The target is small ribosomal subunit protein bS20 from Acidiphilium cryptum.

Target sequence: MANIASAQKRIRQTLVRTARNKARRSRVHSFIRKVEEAIATGNHIEARTAFIAAQPELQRAVTKGVLKANTASRKLSRLSARVKALSASA

Starting nanobody, numbered sequentially: QVQLQESGGGLVQPGGSLRLSCAASGSLARIGILGWYRQPPGKQREWVATIISNGNTFYADSVKGRFAISRDNAKNTVYLQMNDLKPEDTAVYYCNALWGRGASWGQGTQVTVSS

Predicted complex (target, then binder):
Amino acid sequence: MANIASAQKRIRQTLVRTARNKARRSRVHSFIRKVEEAIATGNHIEARTAFIAAQPELQRAVTKGVLKANTASRKLSRLSARVKALSASA
Amino acid sequence: QVQLQESGGGLVQPGGSLRLSCAASGSLARIGILGWYRQPPGKQREWVATIISNGNTFYADSVKGRFAISRDNAKNTVYLQMNDLKPEDTAVYYCNALWGRGASWGQGTQVTVSS
Repeated sequence: MANIASAQKRIRQTLVRTARNKARRSRVHSFIRKVEEAIATGNHIEARTAFIAAQPELQRAVTKGVLKANTASRKLSRLSARVKALSASA
Repeated sequence: QVQLQESGGGLVQPGGSLRLSCAASGSLARIGILGWYRQPPGKQREWVATIISNGNTFYADSVKGRFAISRDNAKNTVYLQMNDLKPEDTAVYYCNALWGRGASWGQGTQVTVSS
């Protein structure tokens, strides 16, 4: 009886954490998508603006445990190089 | 887990300069994201600057051109050089380091820009 009640409580807590973590991942991916869309248009100012907005969101996602620091670092590095290439092309 | 300690804050006149330091208790060499944040009086904490593992730096628009973030892995220290300081730069400044799925934060150092 106690094991069943503990298992049910654990299931409920897991569902809440899973939904919250999904929302946090969706938020950071939305910011990243905005950077990628701006890069695709070739608009350096828009791409830089979106990239600056995405940085604290990537860092927050790492702090909240929904993204690994090395993953965030590589994403920032790749995005920054693509944004920089737009200014060099112009 | 890396422990961080900020220093270098103080009172400075507008137009002045300060250099903040953030000493780490462990190696910074494996830390992919290091940054500075600030919390102005009565406001939410805001991002200031980031340096990533490949040496690239990024700044909030409000400080770009005036602030420079750097790291010295041999000294396990992150720096924030702040030039042309303005009253709106008054805040408690925090450094952080992101690693794994977590972050380390310092206790903060007060910077006050006032005549």

All structures and effects of sequence changes described here are computed predictions, not measurements.

The first design makes the change G32H in the binder's CDR1. The starting nanobody cannot be placed reliably on the target, so G32 has no defined contacts. In the G32H variant, predicted recognition of the target is improved, and it becomes the reference, the best design so far, on which further changes are made. H32 rests against target A69, N70 and S73, with a backbone hydrogen bond to S73. Replacing glycine probably both adds contact surface and steadies the loop.

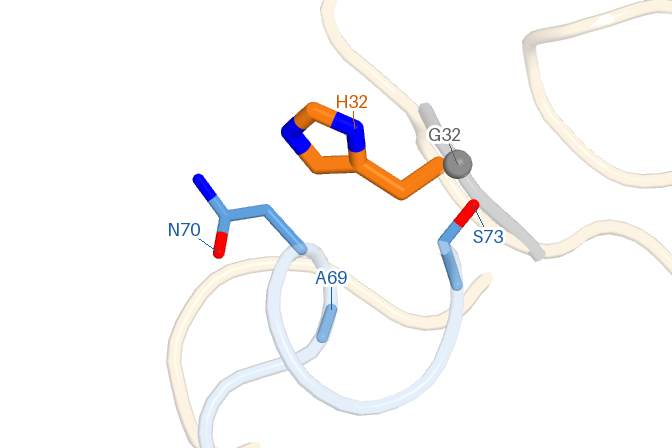
G32H beside target A69, N70 and S73, with the old residue gray, the new one orange and target residues blue. Here and below, any dashes link polar atoms that lie close in one sampled model; the text goes by what most predictions agree on, which may be fewer bonds.

Next comes G100T in CDR3, where the glycine forms a backbone-to-backbone hydrogen bond with target A69. This variant is predicted to be a far worse binder than the reference. It has no dependable position on the target, perhaps because a branched side chain disfavors the backbone shape that the bond requires.

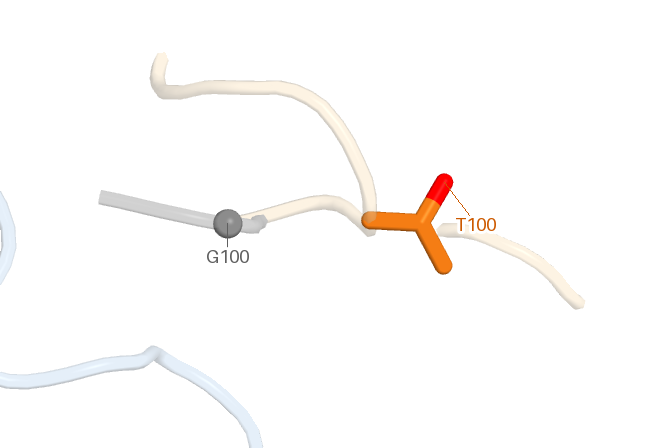
G100T laid onto the reference pose, with no target residue near enough to draw.

H32T replaces the histidine that touches target A69, N70 and S73. Judged against the reference, its modelled hold is about the same, and H32 stays. T32 still meets A69 and N70 and gains a hydrogen bond to N70, while the bonds from binder positions 32 and 53 to target S73 disappear. These gains and losses may roughly cancel, and the histidine ring appears dispensable.

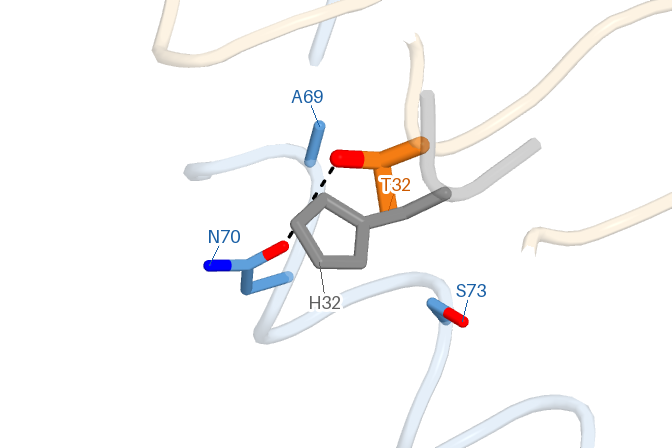
H32T with target A69, N70 and S73.

I33P/Y59F/G100I alters all three binder loops. I33 lies against target Q59, A72 and S73, Y59 grazes target I52, and G100 bonds to target A69. The predicted consequence is greatly weakened binding, and the changes are dropped. No reliable complex emerges. Losing G100 is a plausible cause, but proline could also disrupt the packing at position 33, and the effects cannot be separated.

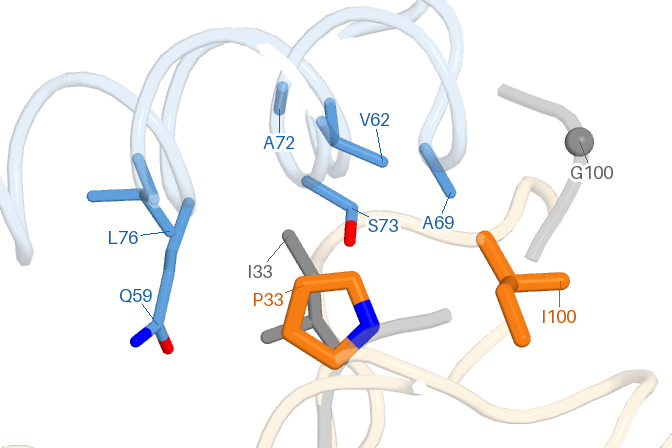
I33P and G100I laid onto the reference pose, with target Q59, V62, A69, A72, S73 and L76.

H32D/I52S/N54Y changes the histidine at target A69, N70 and S73 along with two CDR2 residues: binder I52, which covers target L76 and S77, and N54, which hydrogen-bonds to S77. Per the model, this probably lowers affinity sharply, so the reference stands. The variant's placement is uncertain. Serine would remove hydrophobic contact with L76, though the new charge or the bulky tyrosine could matter as much.

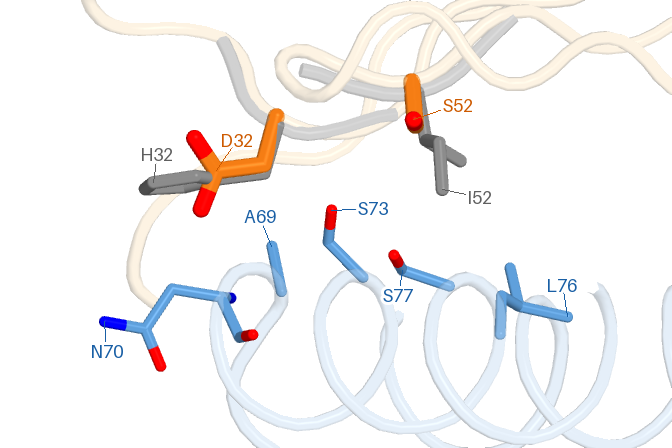
H32D and I52S laid onto the reference pose, with target A69, N70, S73, L76 and S77.

G100H returns to the glycine bonded to the backbone of target A69. Predicted recognition is poorer than in the reference, and G100 is kept. Again the binder has no settled position. Histidine is larger than threonine yet costs less, which suggests that backbone geometry matters more here than bulk alone.

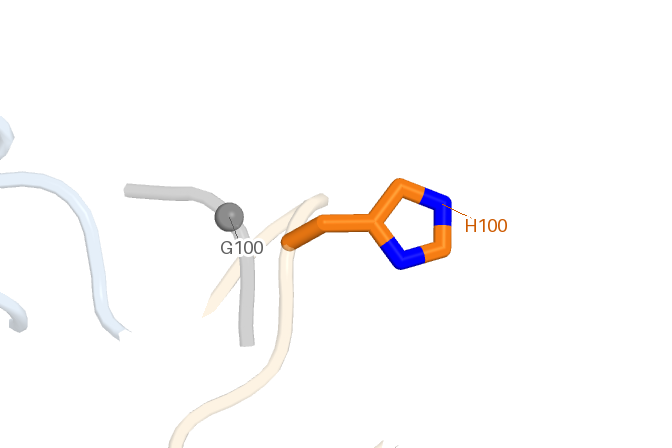
G100H laid onto the reference pose, with no target residue within drawing distance.

N54S shortens the CDR2 side chain that hydrogen-bonds to target S77. The variant is expected to be about as good a binder as the reference, which retains N54. S54 only brushes S77, so the bond seems to contribute little. This is common near an interface's edge, where water offers alternative partners.

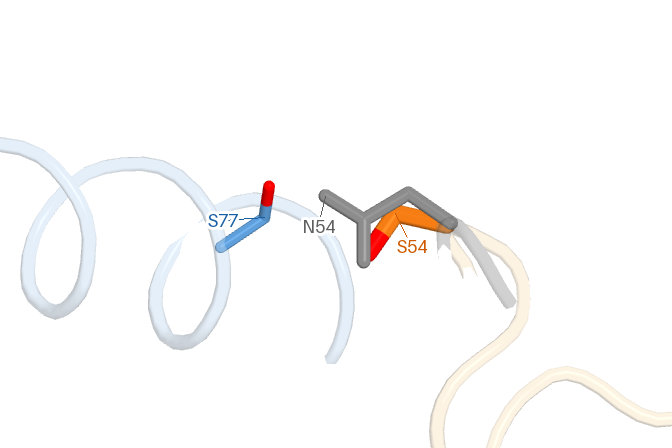
N54S with target S77.

G102D puts an acid in CDR3, where glycine lightly touches target V62 and T63. Against the reference, the computed hold is looser, and the change is discarded. With no trustworthy pose, the cause is unclear, but a carboxylate may be poorly suited to this uncharged patch on a largely basic protein.

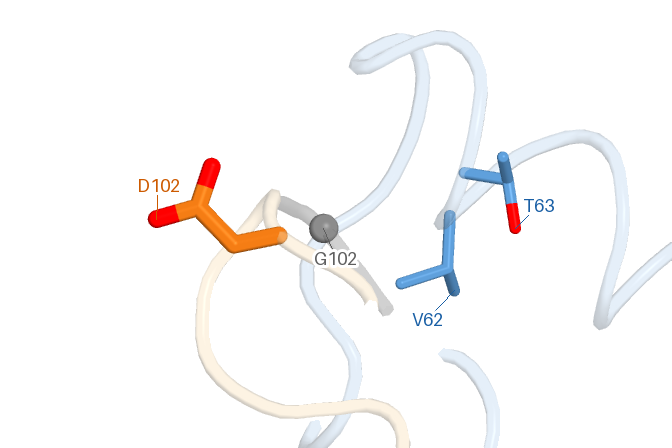
G102D with target V62 and T63.

T50Y/F58Q/G100Y replaces three contacting residues. In CDR2, T50 hydrogen-bonds to target Q59 and F58 nestles among target F51, Q55, L76 and S80, while G100 pairs with target A69. The predicted consequence is much weaker binding, and none is retained. The complex is no longer well defined. The glycine replacement might suffice, although crowding at position 50 and loss of the aromatic ring at 58 may add to it.

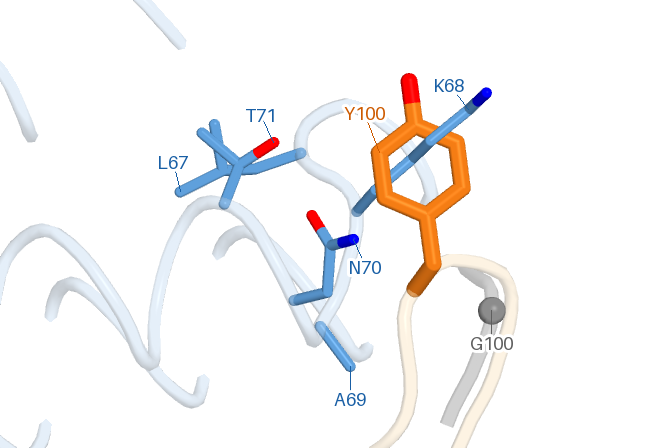
G100Y laid onto the reference pose, with target L67, K68, A69, N70 and T71.

A103H enlarges a CDR3 alanine that just reaches target T63. Per the model, it probably lowers affinity, so alanine stays. The variant cannot be positioned with confidence; one possibility is that the ring does not fit where a methyl group does.

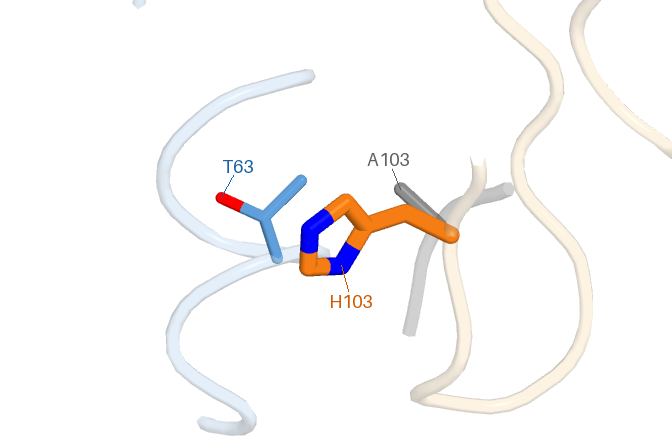
A103H with target T63.

L28I/S53N/N56D spans CDR1 and CDR2. L28 has no consistent target contact, S53 hydrogen-bonds to target S73, and N56 skims target S77 and S80. Predicted recognition improves, and all three changes enter the reference. I28 still lacks a steady contact, N53 keeps the bond to S73, and D56 skims only S77, while binder K64 stops packing against target R48. These contacts do not explain the gain, and no single change can be credited.

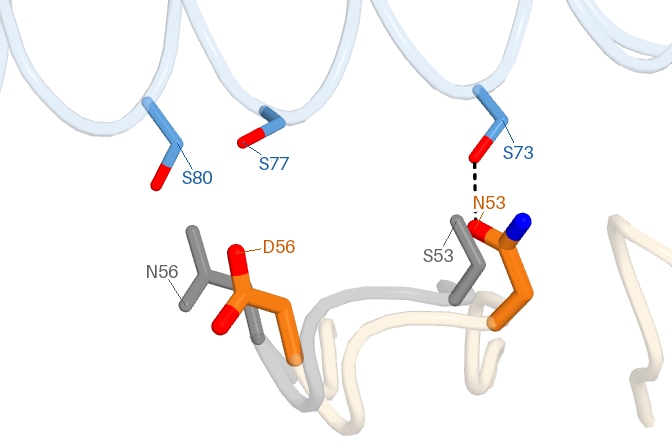
S53N and N56D with target S73, S77 and S80.

G102R puts a basic residue at the CDR3 glycine that now grazes only target V62. The variant is predicted to be a better binder and becomes the reference. R102 also makes only glancing contact with V62, so added packing is an unlikely reason. Since aspartate hurts and arginine helps, charge or an effect on loop shape may matter, although no salt bridge to the target appears at this position.

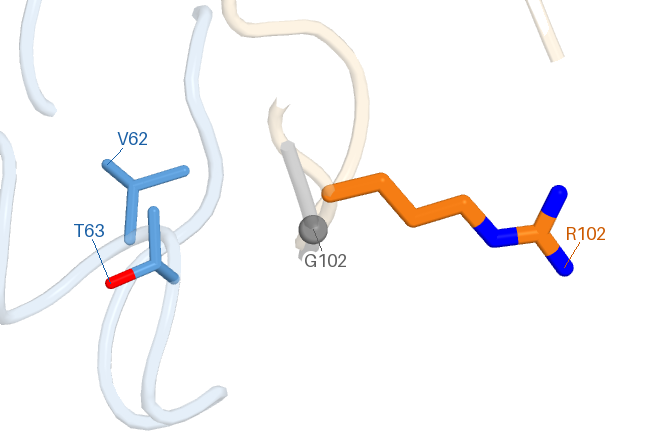
G102R with target V62 and T63.

A103S adds a hydroxyl to the alanine, which in this reference sits snugly against target T63. The modelled hold is looser, and A103 remains. Serine makes only faint contact with T63. Together with the histidine result, this suggests a site suited to a small, nonpolar side chain.

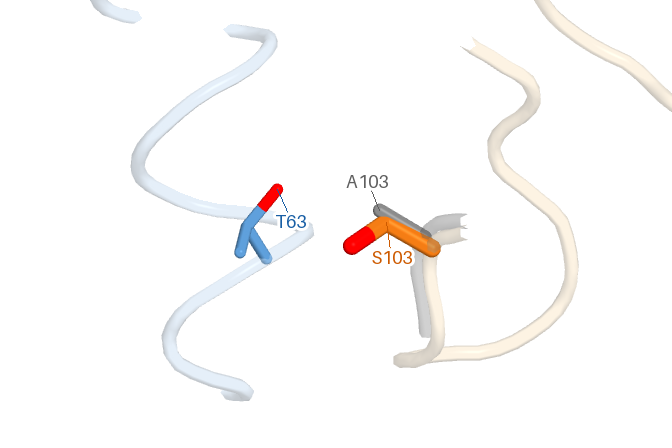
A103S with target T63.

Y59K replaces the CDR2 tyrosine that brushes target I52. The predicted consequence is essentially preserved binding, and the reference keeps Y59. Lysine touches the same residue just as lightly. Tolerance of such different chemistry suggests a peripheral position.

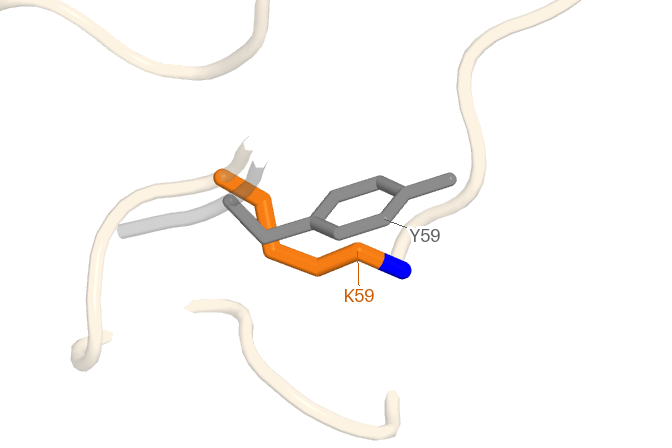
Y59K, with no target residue close enough to show.

H32P changes the CDR1 histidine, which at this stage rests on target A69 and N70. Per the model, it probably boosts affinity, and proline is carried forward. P32 touches the same two residues. Its ring restricts the backbone and may hold the loop ready for binding, which would fit flexible glycine faring poorly and histidine and threonine falling in between.

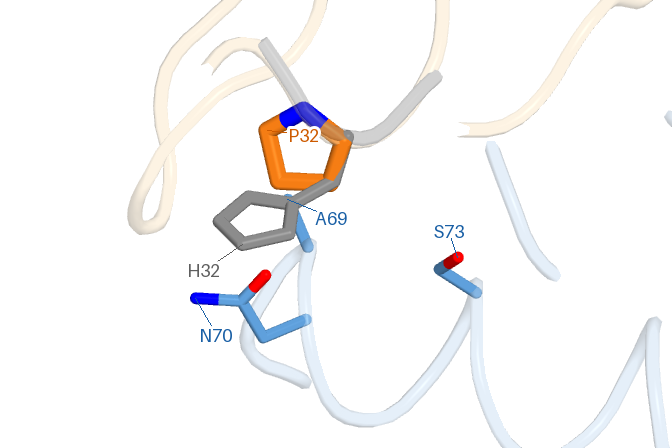
H32P with target A69, N70 and S73.

F58L trims the CDR2 residue lodged among target F51, Q55, L76 and S80. Predicted recognition is far poorer than in the reference, so F58 is kept. Leucine reaches F51 and L76 but loses Q55 and S80. Elsewhere, binder I33 parts from target Q59, binder W47 from target P56, and binder I52 from target S73, while binder D61 gains contact with target I52. The broad aromatic ring therefore seems to help seat the whole nanobody.

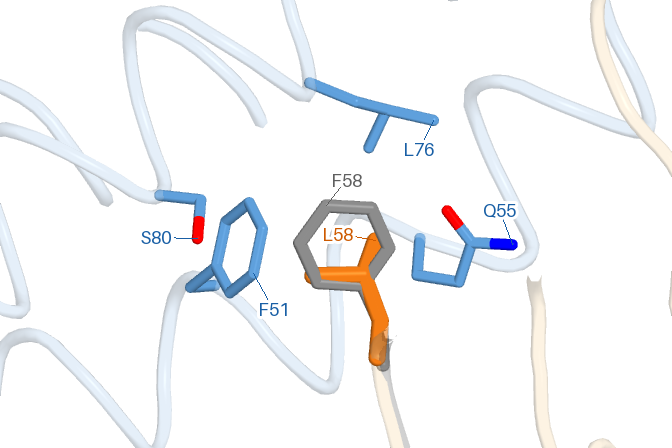
F58L with target F51, Q55, L76 and S80.

The best design overall is L28I/H32P/S53N/N56D/G102R, with position 32 originally a glycine. It is predicted to bind far better than the starting nanobody, though confidence in its interface is only moderate.

Final sequence: QVQLQESGGGLVQPGGSLRLSCAASGSIARIPILGWYRQPPGKQREWVATIINNGDTFYADSVKGRFAISRDNAKNTVYLQMNDLKPEDTAVYYCNALWGRRASWGQGTQVTVSS

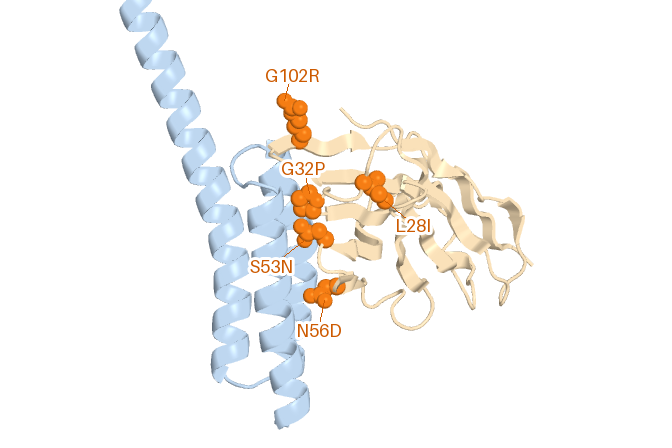
The final complex, with the target pale blue, the binder pale orange and side chains that differ from the start as orange spheres.

The predictions favor a binder that covers this target's helices with hydrophobic side chains. The clearest preference is for aromatic F58 against target F51, Q55, L76 and S80. Binder I33, W47, I52 and L98 extend the packing, though none is tested alone. Around them, binder Y37 and T50 hydrogen-bond to target Q59, binder N53 bonds to target S73, and binder D61 forms a salt bridge with target R48.

In the loops, the predictions favor proline at 32 against target A69 and N70, glycine at 100 for the backbone bond to A69, arginine at 102, and alanine at 103 against target T63. Binder positions 54 and 59 are more forgiving, accepting serine and lysine respectively. The changes to avoid are shrinking F58, adding a side chain at 100, placing an acid at 102, and making 103 bulky or polar.